The starting design was a 90-residue helical minibinder set against a FadR/GntR family transcriptional regulator from Sulfitobacter indolifex. All structures and binding effects were evaluated in silico, and none was measured.

Target sequence: MTSTERRRLLKQTIVARRGVEIMIAELAVAEATDAALDGVESYLKHADSDLVRTKLAHAIDLEFEKKVAWATGNPYVAALQDEAHRYFRAVWEAEKIMPHSADVRSAQHWEILASLRARDSKRAVELMTAHLDAQGLGNNPSN

Starting binder: SDEIVARLAKEYASDIITVVDGTEELSDDEAYELVKFILNHMADDQSSEDKIRIAKGAIEIVKEEYKDSDNEIAKKFVKATKKFIAEEKA

Predicted structure:
Amino acid sequence: MTSTERRRLLKQTIVARRGVEIMIAELAVAEATDAALDGVESYLKHADSDLVRTKLAHAIDLEFEKKVAWATGNPYVAALQDEAHRYFRAVWEAEKIMPHSADVRSAQHWEILASLRARDSKRAVELMTAHLDAQGLGNNPSN
Amino acid sequence: SDEIVARLAKEYASDIITVVDGTEELSDDEAYELVKFILNHMADDQSSEDKIRIAKGAIEIVKEEYKDSDNEIAKKFVKATKKFIAEEKA
Repeated sequence: MTSTERRRLLKQTIVARRGVEIMIAELAVAEATDAALDGVESYLKHADSDLVRTKLAHAIDLEFEKKVAWATGNPYVAALQDEAHRYFRAVWEAEKIMPHSADVRSAQHWEILASLRARDSKRAVELMTAHLDAQGLGNNPSN
Repeated sequence: SDEIVARLAKEYASDIITVVDGTEELSDDEAYELVKFILNHMADDQSSEDKIRIAKGAIEIVKEEYKDSDNEIAKKFVKATKKFIAEEKA
């Protein structure tokens, strides 16, 4: 498989992942308790070290998304996300690609959490979409 | 379950390999801090016993990936993961 074909597959997995994560963001706005969101916040605080941010940026993104999905309290939504993450990892592992701008991605996670606490569905969807498009493979950045 | 442990071992090994391939310099202490973060967050709902199983499975995957090279960063991660296992048994 050529490098061009692998990059095309990566984009397709990101499109699928984006669809699942938008649904999760809407559900988290509606269903995640403040206590569950405290768990997401605790994770982000632990992920904030310079070493972790710079070396594990990819893992931090997927784990943040996982924490949000579990905060919805819906195991079926978490299962759909898990499958989308496995498709993404299968291509990403073959390409050994690191995300850019670990600090920007961390800031995006904190903004998404703030939108969930504010129960602002439109803002949460905008921020999640921009976060996934920031991998350099996204579609139109506007909502 | 055994399926979850095997999947997490593969995911942990994948995270290590990504760091190894993207890193020119890393201290033993930095490798150990990354190992602790990955295993404690990826497997935060797993027992110490299952974290050890995950770590052992991941060591074998990392060793296989670099079996034909003398990668110093990979060696540091294997050493750091063995240190994690020793601490979890204590």

The binder's first helix made a largely polar edge. R7 and D15 formed salt bridges with target D82 and R89, E11 lay against R89, and S14 hydrogen-bonded to target E93. Binder T18 rested on target H58, W92 and M98, while binder V19 and T23 met target K55.

The second helix was more hydrophobic. Its E30, L34, F37, I38 and H41 covered a target patch formed by Y43, H46, A47, L51, V52, K55 and L56. Binder D44 and E65 added salt bridges to target K67 and K96.

## Round 1: E33M

E33M was computed to be strongly unfavorable. The binder's glutamate, on helix 2, had only grazed target L51, and with methionine the model could not place the binder reliably. So marginal a contact does not explain so large a loss.

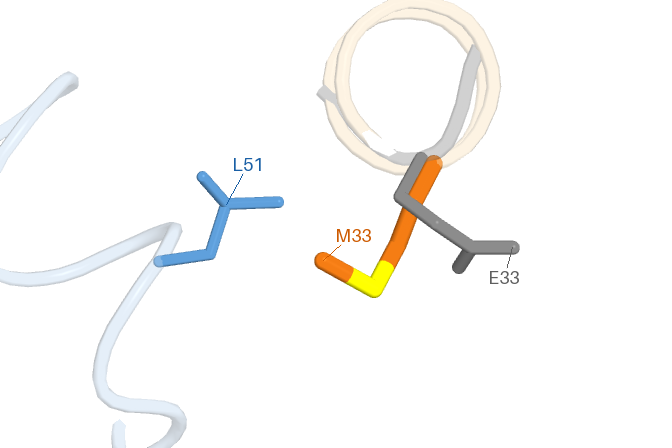
E33M near target L51, with the variant overlaid on the parent's pose and the old side chain gray, the new one orange and target residues blue. These views use one predicted model apiece and draw its polar contacts as dashes; the description keeps to bonds found in a majority of the models.

## Round 2: L34Y

L34Y scored far below the parent sequence. The leucine had nestled among target L51, V52, K55 and L56, whereas the tyrosine variant had no dependable binding pose. A rigid ring with a polar hydroxyl probably fitted poorly where a compact aliphatic side chain had sat.

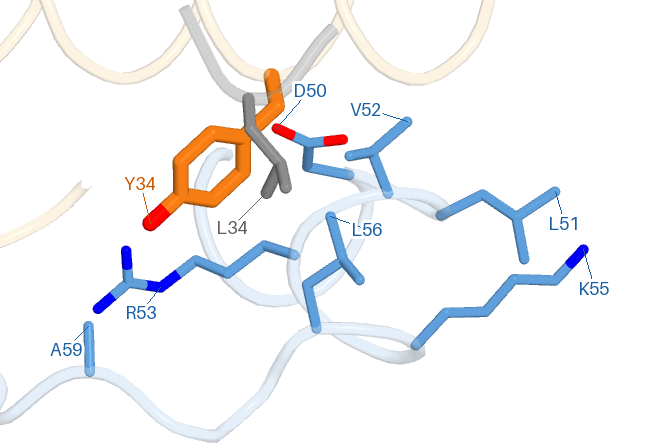
L34Y with target D50, L51, V52, R53, K55, L56 and A59.

## Round 3: E30L

E30L gave a much poorer predicted binder. Binder E30 had leaned on target L51, so leucine might seem a natural partner, yet the docking became uncertain. The glutamate may have suited this border of the patch because it offered both carbons for packing and a charged tip for water.

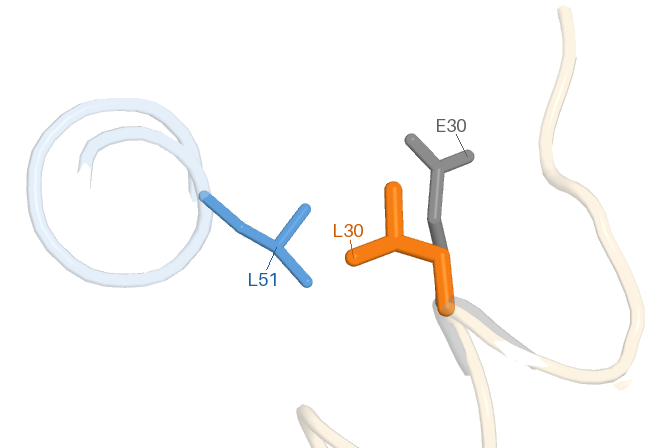
E30L beside target L51, with the variant overlaid on the parent's pose.

## Round 4: E30P, M42R and E65D

Together, E30P, M42R and E65D were predicted to destabilize the complex severely. Binder E30 had touched target L51, M42 had brushed target K66, and E65 had paired with target K96. No trustworthy pose remained. Proline can disrupt a helix, arginine adds charge and aspartate shortens the acid's reach, but their effects could not be separated.

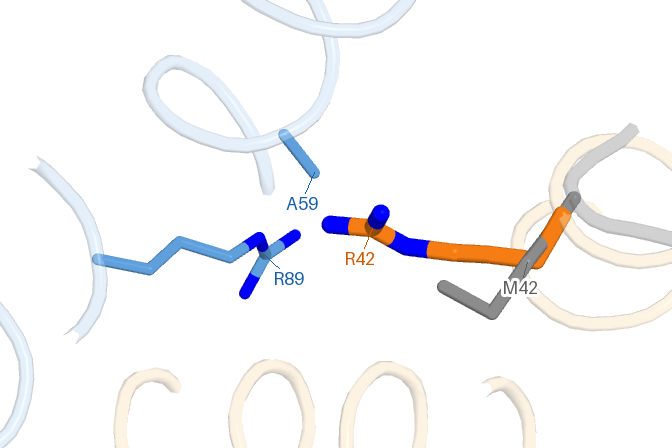
M42R with target A59 and R89, with the variant overlaid on the parent's pose.

## Round 5: E72K

E72K was computed to be favorable, and the variant became the parent sequence. Neither residue at this helix 4 position made persistent contact with the target. The charge reversal may have acted through the binder's own fold or overall charge, but the contacts offered no explanation.

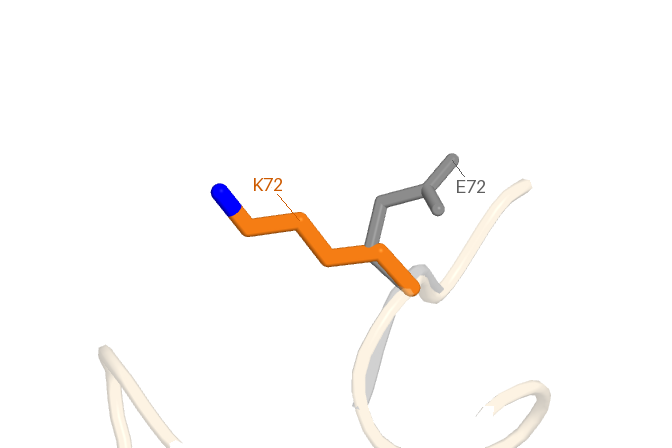
E72K, with the old binder overlaid on the new pose and no target residue close enough to draw.

## Round 6: T23V

T23V scored about level with the parent sequence and was not kept. In the loop after the binder's first helix, threonine had hydrogen-bonded to target K55, while the similarly sized valine packed against that lysine. The two kinds of contact seemed interchangeable here.

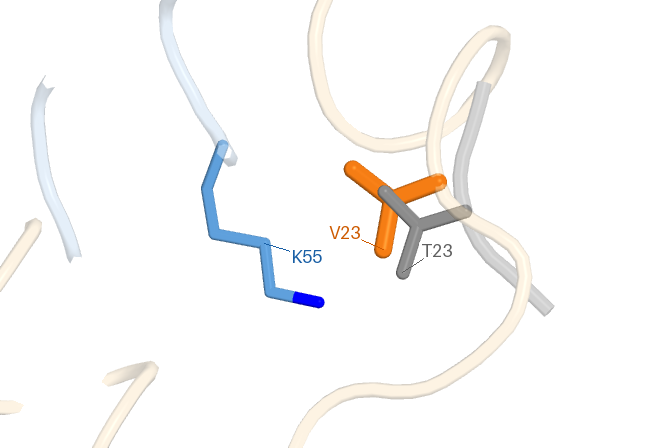
T23V beside target K55.

## Round 7: E11R, L26I and D45E

The combination of E11R, L26I and D45E made a far poorer predicted binder. Binder E11 had packed and formed a salt bridge with target R89, whereas arginine paired with target D82. In the loops, L26I lost a faint touch on target L51, and D45E had no lasting contact before or after. Putting a positive charge near R89 is a plausible cause, though it was never tested alone.

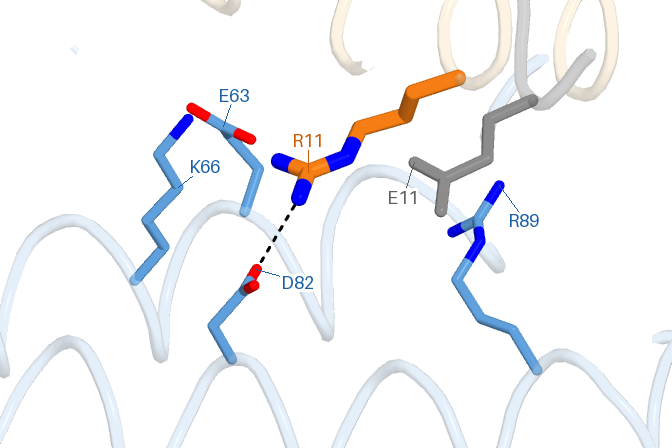
E11R with target E63, K66, D82 and R89.

## Round 8: R7N, E11L and F37L

R7N, E11L and F37L jointly scored well below the parent sequence, by a wide margin. They removed the charges that had paired with target D82 and R89, along with the ring that had spanned target Y43, H46, A47, V52 and L56. The model found no convincing placement. With both interface helices altered, no single replacement could be blamed.

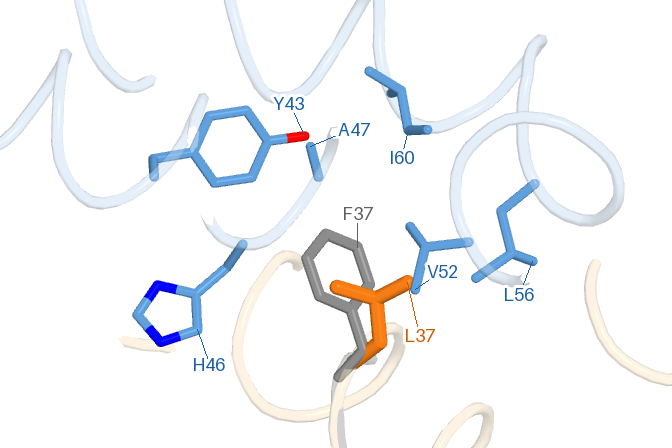
F37L among target Y43, H46, A47, V52, L56 and I60, with the variant overlaid on the parent's pose.

## Round 9: D15L, F37I and D45F

A large destabilization was predicted for D15L, F37I and D45F together, and the pose was again unreliable. Binder D15 had formed a salt bridge with target R89, which leucine cannot do, while D45 had no regular partner. Isoleucine offers less surface than F37 had spread over the target's hydrophobic patch. As in round 8, a smaller residue 37 came with a lost acid, leaving their contributions entangled.

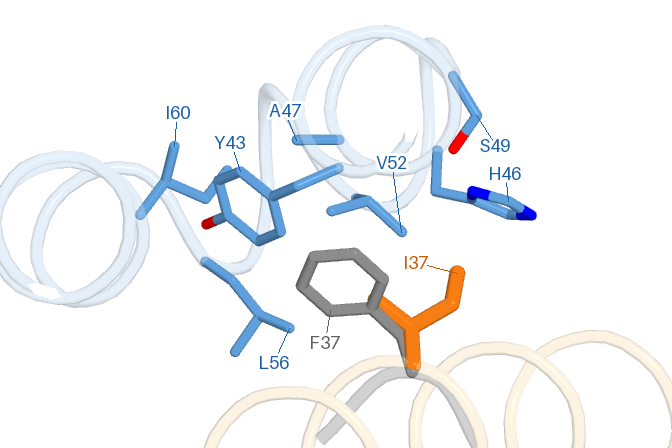
F37I among target Y43, H46, A47, S49, V52, L56 and I60, with the variant overlaid on the parent's pose.

## Round 10: T23D, M42Q and K56E

T23D, M42Q and K56E produced a better predicted binder, and all three entered the parent sequence. Binder D23 packed on target K55 and replaced the earlier hydrogen bond with a salt bridge. Binder M42 had been lying against target A59 and E63; glutamine kept the E63 contact and both packed on and hydrogen-bonded to target Y43. K56E, on helix 3, had no consistent target contact in either form. Binder F37 also gained target I60. The new polar pairings probably helped, but none was isolated.

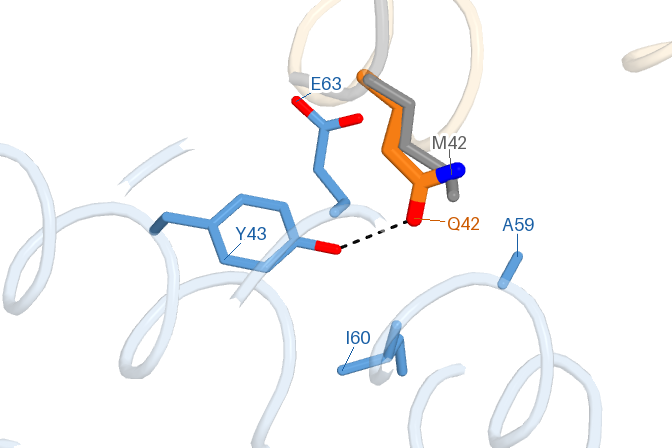
M42Q with target Y43, A59, I60 and E63.

## Round 11: G22A, L34F and E65G

As a set, G22A, L34F and E65G were computed to be highly unfavorable. Binder A22 gained a contact with target H58, and position 65 had no stable partner before or after. Binder F34 kept target K55 and L56 but lost L51 and V52. Binder D23 also lost target K55, and F37 lost target I60. Alongside L34Y, this suggested that aromatic rings fitted position 34 badly, although the other replacements may have contributed.

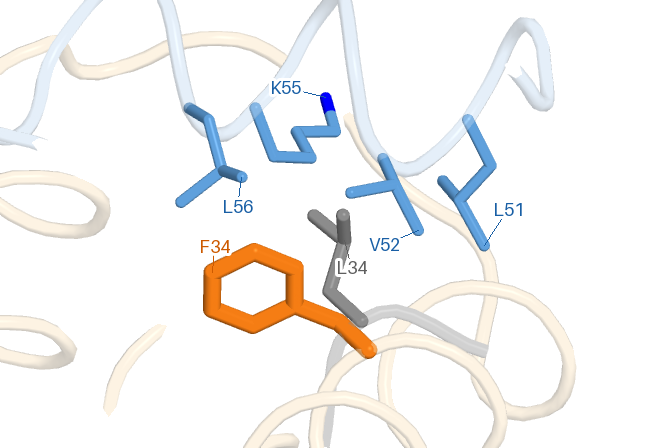
L34F with target L51, V52, K55 and L56.

## Round 12: V20I

V20I left predicted binding essentially unchanged and was set aside. Neither side chain at this helix 1 position engaged the target steadily, so one extra carbon presumably had little to act on.

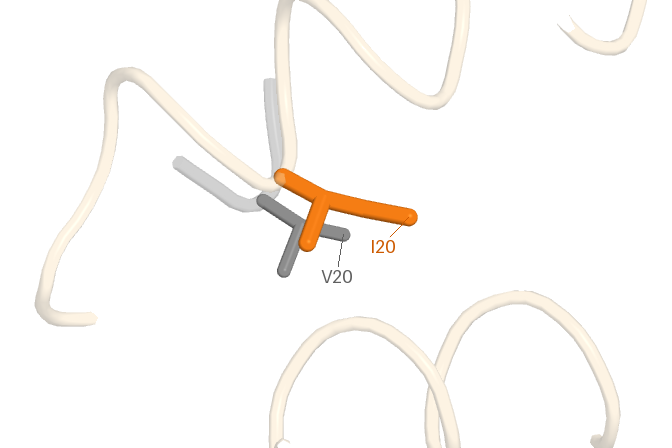
V20I, with no target residue close enough to draw.

## Round 13: D44Q

D44Q scored below the parent sequence. The binder's loop aspartate had formed a salt bridge with target K67 despite lying near the like-charged target E63. Neutral glutamine hardly reached K67, suggesting that the attraction had been worth more than the repulsion cost.

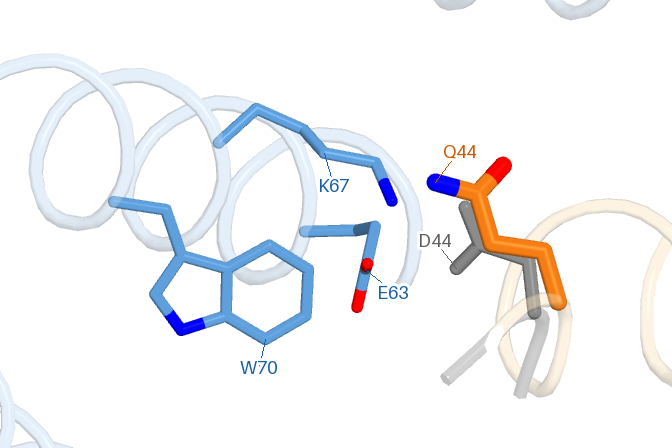
D44Q with target E63, K67 and W70.

## Round 14: G22N

G22N was computed to be roughly neutral and was not carried forward. The glycine ending the binder's first helix had no sustained target contact, while asparagine rested on target M98. The added contact brought no evident benefit.

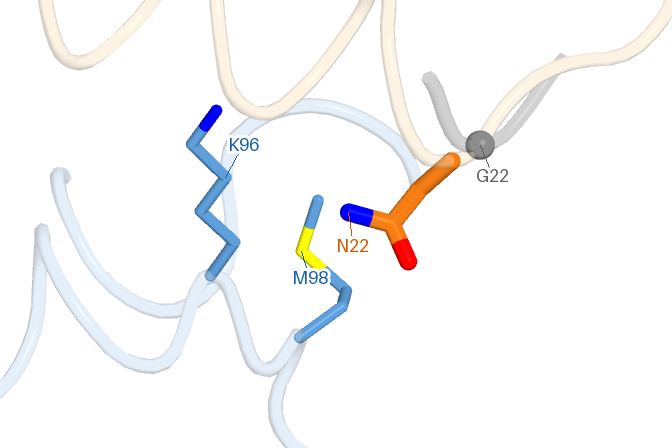
G22N with target K96 and M98.

## Round 15: Q42W

Q42W was predicted to destabilize the complex greatly. Tryptophan kept the hydrogen bond to target Y43 and the packing on Y43 and E63, and even added target L56. However, binder F37 lost target I60. The bulky ring may have disturbed the neighboring fit despite touching more of the target itself.

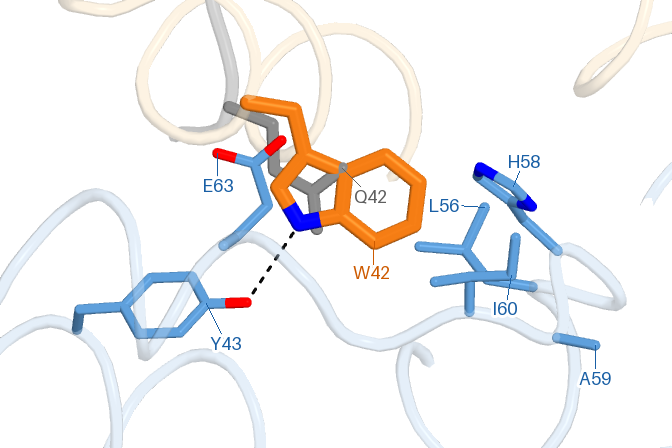
Q42W with target Y43, L56, H58, A59, I60 and E63.

## Round 16: A58I

A58I scored above the parent sequence and was retained. Neither residue at this position on the binder's third helix had a lasting target contact. Isoleucine may have firmed up the binder's own packing, but the interface did not account for the gain.

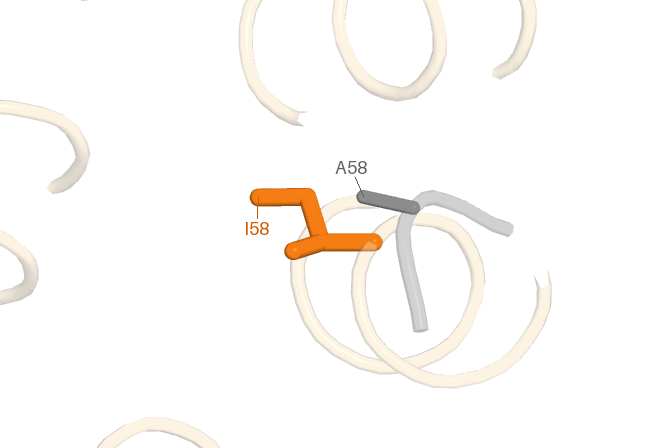
A58I, with no target residue close enough to draw.

## What the target favors

The best design carried T23D, M42Q, K56E, A58I and E72K. It was a far better predicted binder than the start, with a confidently modelled interface.

Final binder: SDEIVARLAKEYASDIITVVDGDEELSDDEAYELVKFILNHQADDQSSEDKIRIAEGIIEIVKEEYKDSDNKIAKKFVKATKKFIAEEKA

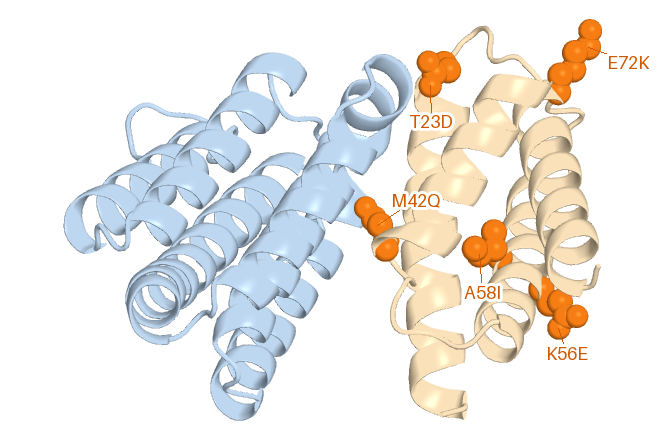
The final complex, with the target pale blue, the binder pale orange and side chains differing from the start as orange spheres.

The predictions favor a closely fitted hydrophobic center on binder helix 2: leucine at 34 against target L51, V52, K55 and L56, and probably phenylalanine at 37 across target Y43, H46, A47, V52, L56 and I60. Binder I38 and H41 flanked them but were never varied.

Around that center, the predictions favor polar partners. An acid at binder 44 for target K67 had direct support. Support was less direct for D23 against target K55, Q42 against target Y43, and binder R7, E11 and D15 facing target D82 and R89, since these came or went in groups. Positions away from the interface, such as binder 58 and 72, also affected predicted binding.

The predictions argue against aromatic rings at binder 34, tryptophan at 42, neutralizing D44, and hydrophobic replacements for E30 or E33. On this target, more bulk or an extra contact did not by itself improve computed binding.